Scientist: Which surface does this nanobody cover? Its target is translation initiation factor 5A from the TACK group.

Target: MSKPVDLGSVKEGSYIIIDDEPCRVVNREHFKPGKHGAAKIRLVAISIFTGSKKSIVAGVDSRVEVPMIDKRSGQIISTTQASVQVMDLQTFVVFETPTPPESEVGGPLSPGAEVEYWSVMGRNKIMRIKGGT

Starting binder: QVQLVETGGGLVQAGGSLRLSCAASGNISNIVYRGWYRQAPGKQRELVAAILLGGRLRYADSVQGRFTISRDNAKNAVYLQMNSLTPEDTAVYFCNAILLGAKHPLLVETYWGQGTQVTVSS

Structure prediction before any mutation:
């Protein structure tokens, strides 16, 4: 899901959809093209899922889409070298995702561990291990 | 293949108690979730209680303090003790189990029982 906002309201560290991809804003700047151009924003963002850099240049009043980010808890139920399976702790639906690097989530994933994951536009990403000492 | 069979449903007066049982047969060594759900006429199926991996328990708010889920691994059974029943607890109760495949840990299998009717009269 997503909702429209003015580009001028999208801040660094917040989220935006560029080319149907949910991204975290890492840089933005105002500028004025030429002597008589209206003020614009140049915004650079990193895809939540792929890590690809995306950018947009548009007027401050331009309408853009921001993603609805559903921050959920899950339990790791299975791990392999290549993938993990996570059970959502409210719905108990199981999904599979590639095994994240330990540095991205704060350590090794093991069955029984609780994680925070994000559900964004029908896609899931493990963000961190919850409840460590 | 796994089969789940619920027993213990029936008719009970408000304030009474029932104990449901869910027996599992077949290969159950890789169970990661056992749950009880219910569906009343005209309503969506809802979670009642569950046992998660590592033995963590979950209960719906509407049954917390009245219902207790438990298991007996030697009998391959899960139980739902239902106390202080009210007419709003009337529903078909289903058990389920979620398993990991024995040869392929990416395979997730969900099994449901056929359900048992619980009717609470006032």
């Amino acid at each position: 899901m997503s909702k429209p906002v003015d580009l001028g309201s999208v801040k660094e560290g917040s989220y935006i959809i560029i080319d149907d991809e949910p991204c975290r804003v890492v840089n933005r700047e105002h500028f004025k093209p030429g002597k008589h151009g209206a003020a614009k924003i140049r915004l650079v963002a990193i895809s939540i899922f792929t890590g690809s850099k995306k950018s947009i240049v548009a007027g401050v009043d331009s309408r853009v889409e921001v993603p609805m980010i559903d921050k959920r808890s899950g339990q790791i139920i299975s791990t392999t070298q290549a993938s993990v399976q996570v059970m959502d702790l409210q719905t108990f639906v199981v999904f599979e995702t590639p095994t994240p690097p330990e540095s991205e989530v704060g350590g090794p994933l093991s069955p029984g561990a609780e994680v925070e994951y994000w559900s964004v536009m029908g896609r899931n990403k493990i963000m961190r291990i919850k409840g460590g000492t | 293949q796994v089969q789940l069979v619920e027993t213990g449903g029936g008719l009970v007066q408000a304030g009474g108690s029932l104990r449901l049982s869910c027996a599992a047969s077949g290969n159950i060594s890789n169970i990661v979730y056992r749950g009880w759900y219910r569906q009343a006429p005209g309503k969506q199926r809802e979670l009642v209680a569950a046992i998660l991996l590592g033995g963590r328990l979950r209960y719906a708010d509407s049954v917390q303090g009245r219902f207790t889920i438990s298991r007996d691994n030697a009998k391959n059974a899960v139980y739902l003790q239902m106390n202080s029943l009210t007419p709003e607890d009337t529903a078909v109760y289903f058990c389920n189990a979620i398993l990991l495949g024995a040869k392929h840990p990416l395979l997730v299998e969900t099994y449901w029982g056929q359900g048992t009717q619980v009717t609470v009269s006032s």

Colleague: Mostly beta strands, where the target's Ile77, Met87, Phe92 and Val94 lie alongside its polar Gln75, Gln85 and Glu114. Numbering is sequential along each chain, not by an antibody scheme. All structures and binding effects here are computed, not measured.

Scientist: Suppose we change the binder's tyrosine 33 to methionine and leucine 52 to tyrosine. What happens to binding?

Colleague: It is predicted to weaken sharply. Both original residues rest against the target's Phe92, and Tyr33 also meets its Met87. The variant has no reliable pose, so neither substitution can be singled out.

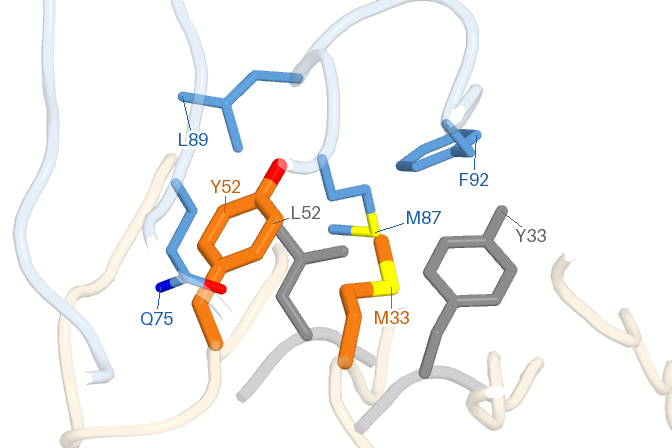
Leucine 52 to tyrosine and tyrosine 33 to methionine near target Met87 and Phe92, with old side chains gray, new ones orange and target residues blue. Each close-up shows one of several predicted models, with close polar atoms joined by dashes; the text counts only contacts that most of the models share.

Scientist: Do tyrosine 33 to threonine, leucine 53 to lysine and leucine 106 to lysine weaken or strengthen binding?

Colleague: They greatly weaken predicted binding, leaving no trustworthy placement. Binder Leu53 lies against the target's Ile77 and Pro111, nonpolar neighbors that may suit a charge poorly.

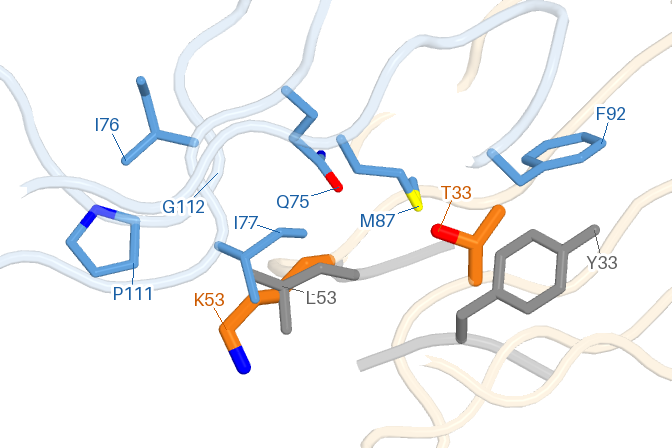
Leucine 53 to lysine and tyrosine 33 to threonine near target Ile77, Phe92 and Pro111.

Scientist: Would leucine 52 to alanine, leucine 53 to isoleucine and arginine 58 to methionine be an upgrade?

Colleague: No, a large predicted downgrade, with no dependable pose. These CDR2 residues originally cover the target's Phe92, Ile77 and Pro111. The replacements are all nonpolar, so greasiness alone seems insufficient.

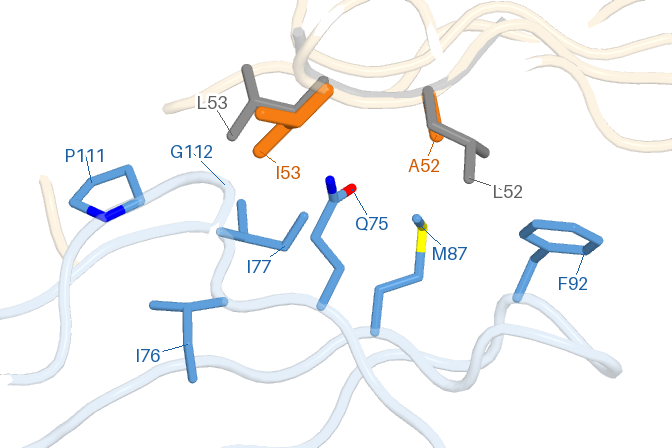
Leucine 53 to isoleucine and leucine 52 to alanine near target Ile77 and Phe92.

Scientist: What happens with tyrosine 33 to tryptophan, proline 105 to phenylalanine and leucine 107 to tryptophan?

Colleague: Little change is predicted. In a shifted pose, Trp33 adds the target's Leu89, but position 105 loses its backbone hydrogen bond to target Ser78. Gains and losses may cancel. The starting design remains the template, our best so far.

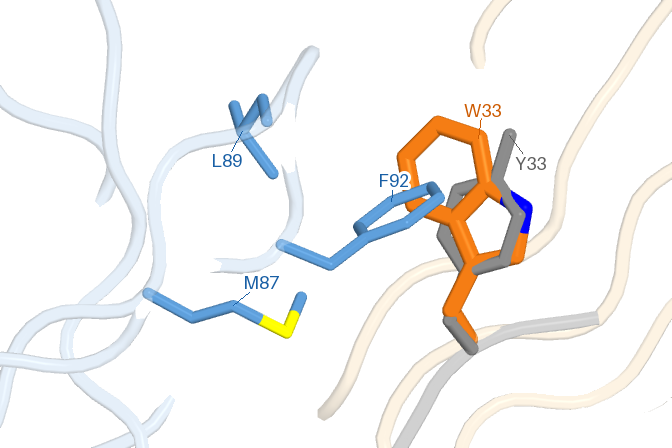
Tyrosine 33 to tryptophan near target Met87, Leu89 and Phe92, with the old binder overlaid on the new pose.

Scientist: Do valine 32 to phenylalanine and leucine 100 to tyrosine weaken or strengthen binding?

Colleague: They strengthen it in the prediction, and both enter the template. The pose shifts, and the larger Phe32 spans the target's Ile77 and Met87, where valine reaches only Ile77. Tyr100 hydrogen-bonds to that isoleucine's backbone, which a leucine side chain cannot do. Either could contribute.

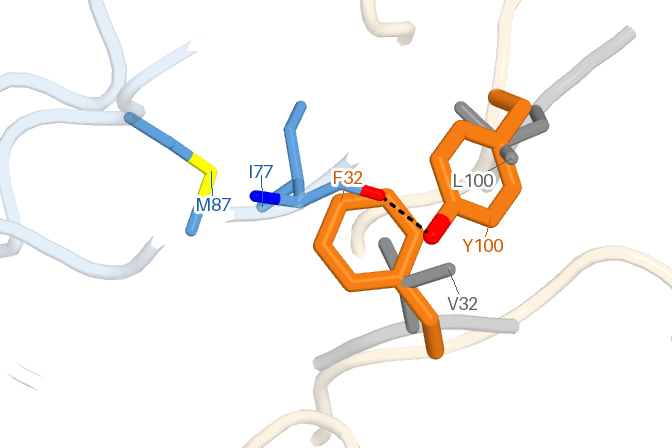
Leucine 100 to tyrosine and valine 32 to phenylalanine near target Ile77 and Met87, with the old binder overlaid on the new pose.

Scientist: Would leucine 53 to phenylalanine, asparagine 96 to leucine and valine 108 to tyrosine be an upgrade?

Colleague: No, a steep predicted downgrade, without a credible pose. The template's Leu53 fits against target Ile77, Pro111 and Gly112, and its Val108 against target Val94. Rings may crowd those spots.

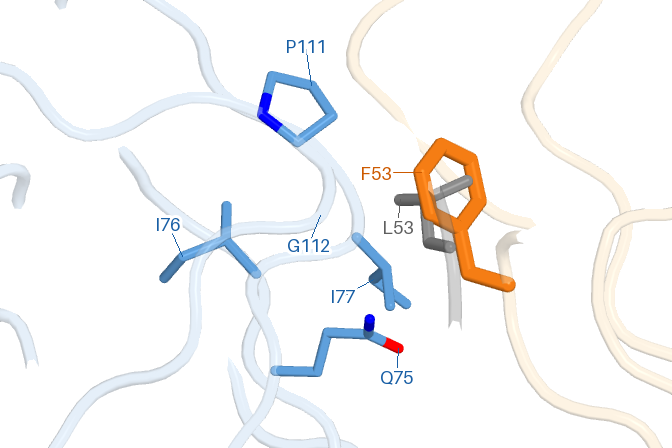
Leucine 53 to phenylalanine near target Ile77, Pro111 and Gly112.

Scientist: Suppose we introduce tyrosine 33 to phenylalanine and arginine 58 to lysine?

Colleague: Expected binding hardly changes, so the template stays. Phe33 keeps the target's Met87 and Phe92, suggesting the hydroxyl is dispensable. Lys58 gains a hydrogen bond to target Leu89's backbone, while binder Phe32 slips off target Met87.

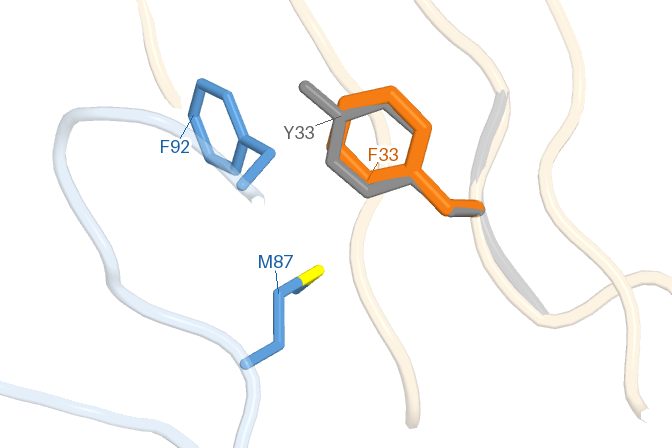
Tyrosine 33 to phenylalanine near target Met87 and Phe92, with the old binder overlaid on the new pose.

Scientist: Do phenylalanine 32 to isoleucine, tyrosine 33 to phenylalanine and lysine 103 to valine weaken or strengthen binding?

Colleague: They weaken modelled binding. As the pose shifts, binder positions 32 and 98 lose the target's Met87, while 103 makes no lasting contact either way. The previous step tolerates similar losses, so the contacts don't fully explain this.

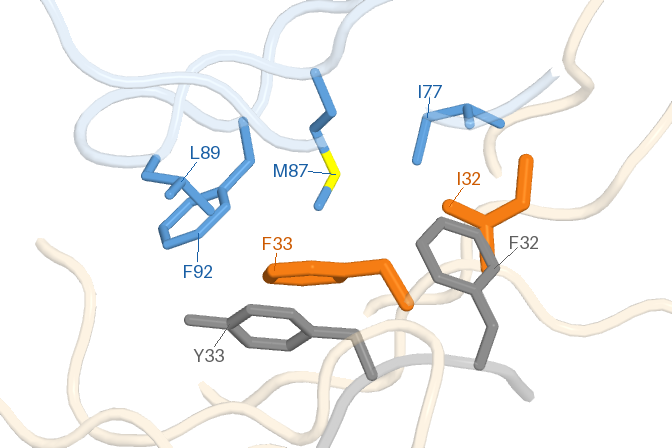
Tyrosine 33 to phenylalanine and phenylalanine 32 to isoleucine near target Ile77, Met87 and Phe92.

Scientist: Would arginine 58 to lysine with leucine 106 to phenylalanine be an upgrade?

Colleague: No, a predicted downgrade. Lys58 gains a salt bridge to the target's Glu114 but approaches its Lys130, which may repel it. Position 106 keeps target Gln85 but loses target Glu96.

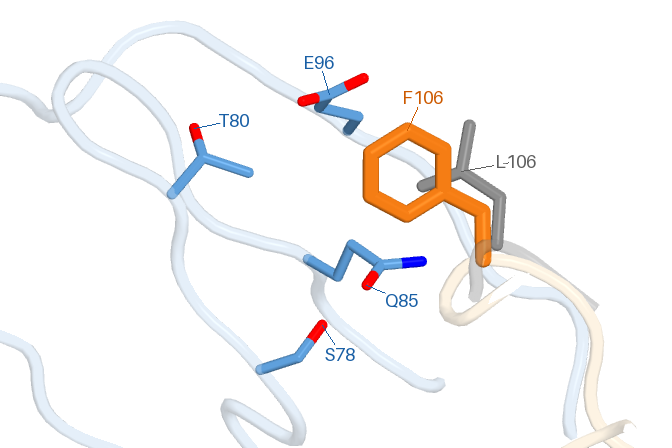
Leucine 106 to phenylalanine near target Gln85 and Glu96.

Scientist: What follows from arginine 58 to phenylalanine, asparagine 96 to phenylalanine and threonine 110 to isoleucine?

Colleague: Predicted binding falls steeply. The template's Arg58 meets target Leu89, while its Thr110 touches target Phe92 and its Asn96 grazes that ring. Extra bulk may not fit, but the new pose is too uncertain to tell.

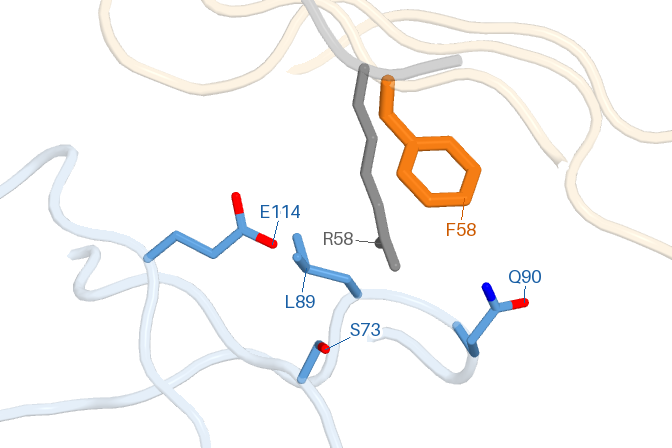
Arginine 58 to phenylalanine near target Leu89 and Glu114.

Scientist: Do arginine 56 to tyrosine and valine 108 to leucine weaken or strengthen binding?

Colleague: They severely weaken computed binding, and no convincing pose emerges. Tyrosine cannot reproduce Arg56's salt bridge to target Glu114, and leucine may be too long against target Val94.

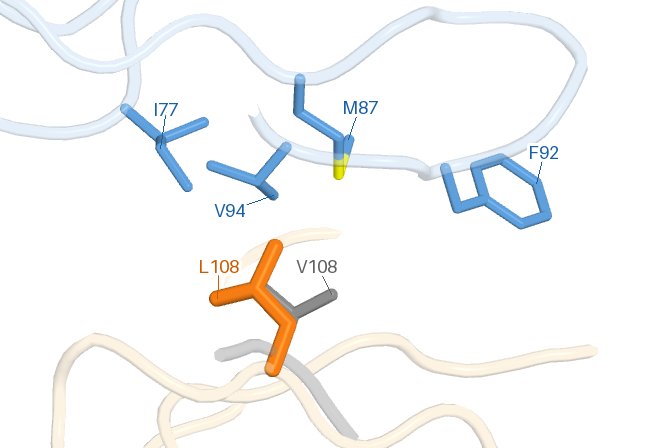
Valine 108 to leucine near target Val94, with the variant overlaid on the template's pose.

Scientist: Would phenylalanine 32 to isoleucine, arginine 58 to methionine and leucine 106 to phenylalanine be an upgrade?

Colleague: No, a large predicted downgrade. Phe106 gains a backbone hydrogen bond to target Gln85, but the shifted binder loses packing on the target's Met87 and Gly112. That hardly explains so large a drop.

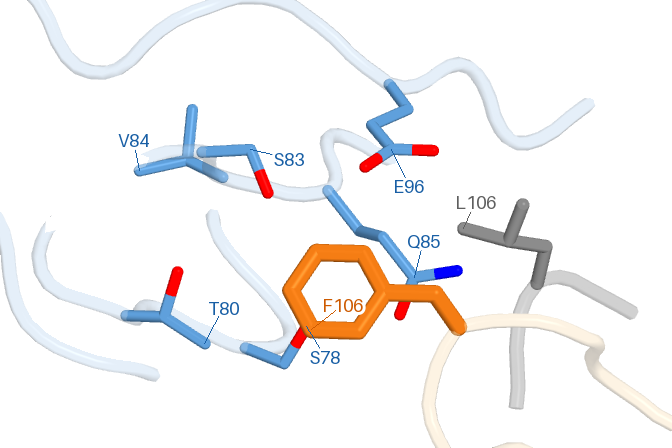
Leucine 106 to phenylalanine near target Thr80, Gln85 and Glu96.

Scientist: Suppose we introduce tyrosine 33 to phenylalanine, glycine 54 to leucine and arginine 58 to methionine?

Colleague: Binding is predicted to improve, and all three join the template. Phe33 retains the target's Met87 and Phe92, Leu54 newly reaches its Gly112, and Met58 covers its Phe92 as well as Leu89. Broader nonpolar coverage may outweigh the contacts lost as the pose shifts.

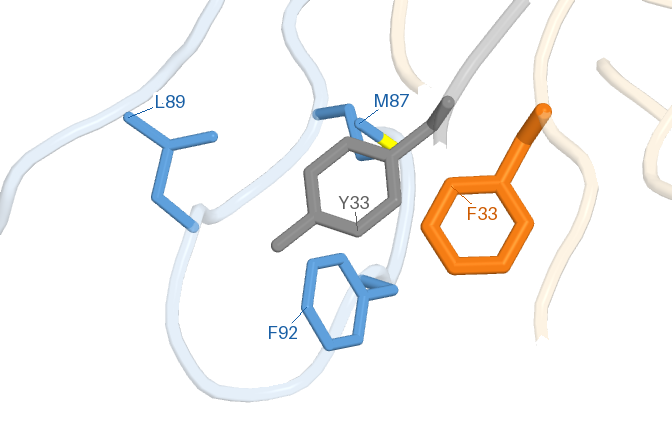
Tyrosine 33 to phenylalanine near target Met87, Leu89 and Phe92.

Scientist: Do phenylalanine 32 to methionine, leucine 52 to asparagine and tyrosine 100 to aspartate weaken or strengthen binding?

Colleague: They greatly weaken expected binding, leaving the pose unresolved. Binder Leu52 now touches target Met87, and Tyr100 covers target Ile77. Burying polar replacements there probably costs favorable interactions with water.

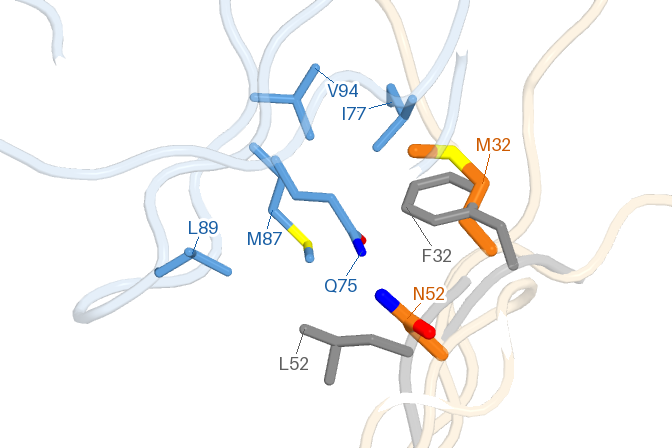
Leucine 52 to asparagine and phenylalanine 32 to methionine near target Ile77 and Met87, overlaid on the template's pose.

Scientist: Would phenylalanine 33 to tyrosine, leucine 52 to proline and leucine 107 to arginine be an upgrade?

Colleague: No, a major predicted downgrade, with no reliable placement. Earlier templates accept Tyr33, so suspicion falls on proline distorting CDR2, or arginine disturbing Leu107's packing against the target's Val94, Phe95 and Glu96.

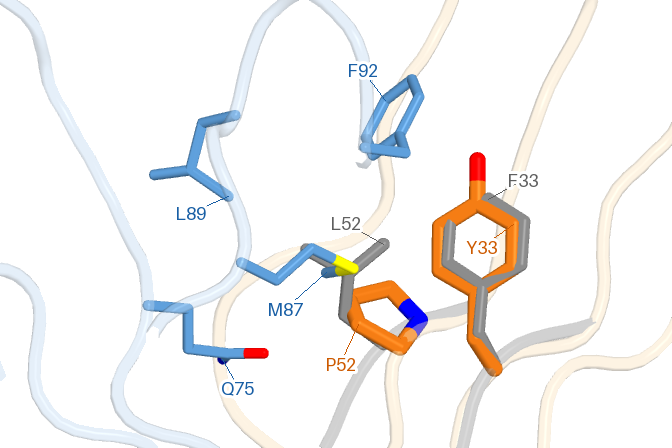
Phenylalanine 33 to tyrosine and leucine 52 to proline near target Met87 and Phe92, overlaid on the template's pose.

Scientist: What happens with phenylalanine 32 to tyrosine, phenylalanine 33 to isoleucine and valine 108 to glycine?

Colleague: Modelled binding drops sharply, and the pose becomes uncertain. This step removes the ring against the target's Met87 and Phe92 and the side chain against its Val94, plausibly hollowing the interface.

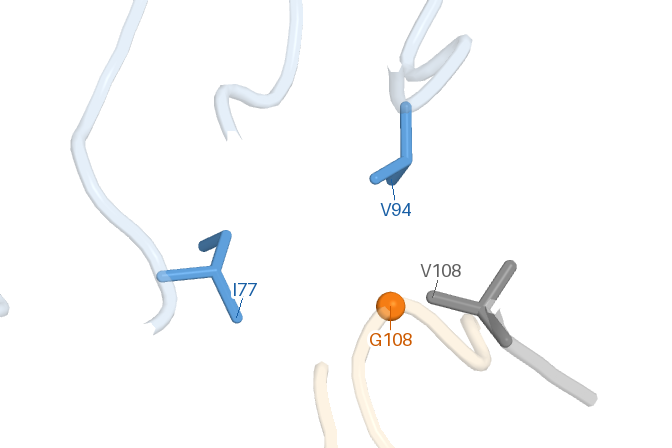
Valine 108 to glycine near target Ile77 and Val94.

Scientist: Do glycine 55 to aspartate, tyrosine 100 to leucine and leucine 106 to phenylalanine weaken or strengthen binding?

Colleague: They strengthen predicted binding, and all carry forward. Leu106 has no stable contact in the template, whereas Phe106 lies against the target's Gln85 and Glu96, with a backbone hydrogen bond to the former. Leu100 gives up tyrosine's hydrogen bond but still covers target Ile77, and Asp55 finds no steady partner. Binder Phe32 also gains the target's Met87 and Val94, which may help.

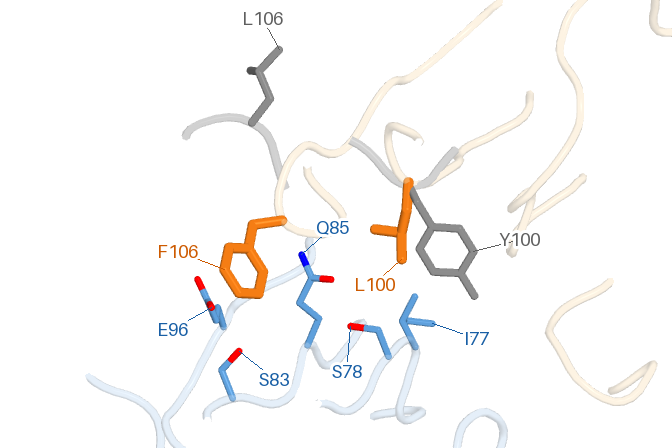
Tyrosine 100 to leucine and leucine 106 to phenylalanine near target Ile77, Gln85 and Glu96.

Scientist: Would asparagine 30 to glycine, phenylalanine 32 to isoleucine and glycine 101 to arginine be an upgrade?

Colleague: No, the prediction is more of a wash, so the template stays. Ile32 keeps only target Ile77, while Phe106 trades its hydrogen bond for packing on the target's Val94 and Phe95, perhaps compensating. Positions 30 and 101 remain unengaged.

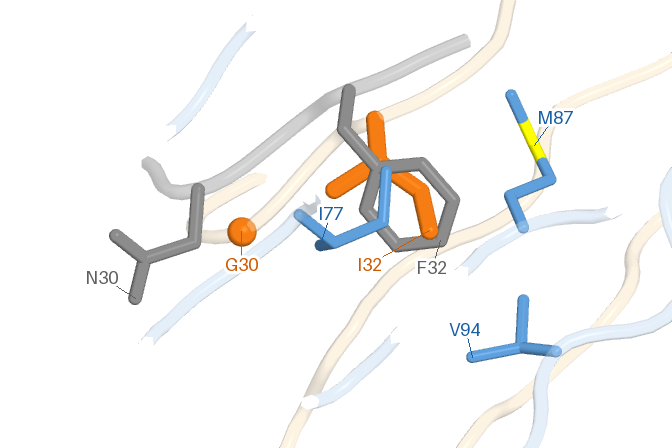
Phenylalanine 32 to isoleucine and asparagine 30 to glycine, shown with target Ile77, Met87 and Val94.

Scientist: Which design comes out best?

Colleague: The one carrying Phe32, Phe33, Leu54, Asp55, Met58 and Phe106, with Leu100 restored. It has a confidently modelled interface and is predicted to bind far better than the start.

Its sequence: QVQLVETGGGLVQAGGSLRLSCAASGNISNIFFRGWYRQAPGKQRELVAAILLLDRLMYADSVQGRFTISRDNAKNAVYLQMNSLTPEDTAVYFCNAILLGAKHPFLVETYWGQGTQVTVSS

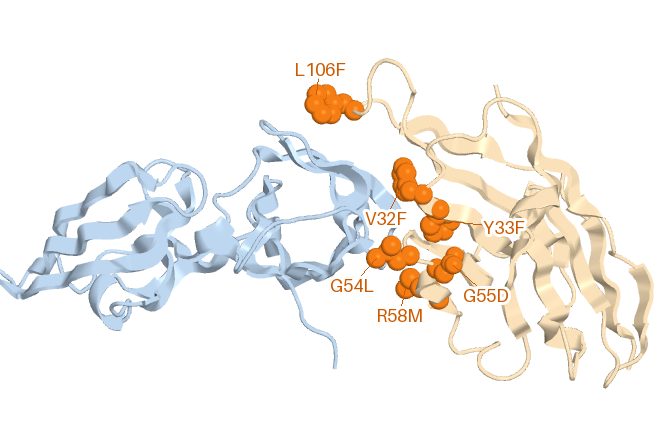
The final complex, with the target pale blue, the binder pale orange and side chains that differ from the start as orange spheres.

Scientist: So what does this target want from a binder?

Colleague: The predictions favor well-fitted nonpolar coverage. That means an aromatic ring at binder position 33 against target Met87 and Phe92, hydrophobic side chains at 32 and 100 over target Ile77, and compact Val108 against target Val94. In CDR2, they favor leucines at 52 to 54 along the target's Gln75, Pro111 and Gly112, and Arg56 paired with its Glu114. Binder Met58 and Phe106 suit the best design but also appear in poorer ones, so context seems to matter.

They argue against removing the ring at 33, losing Arg56's charge, or replacing the binder's Leu52, Leu53 or Val108, even with similar residues. Because substitutions always come in groups here, each of these preferences is an inference.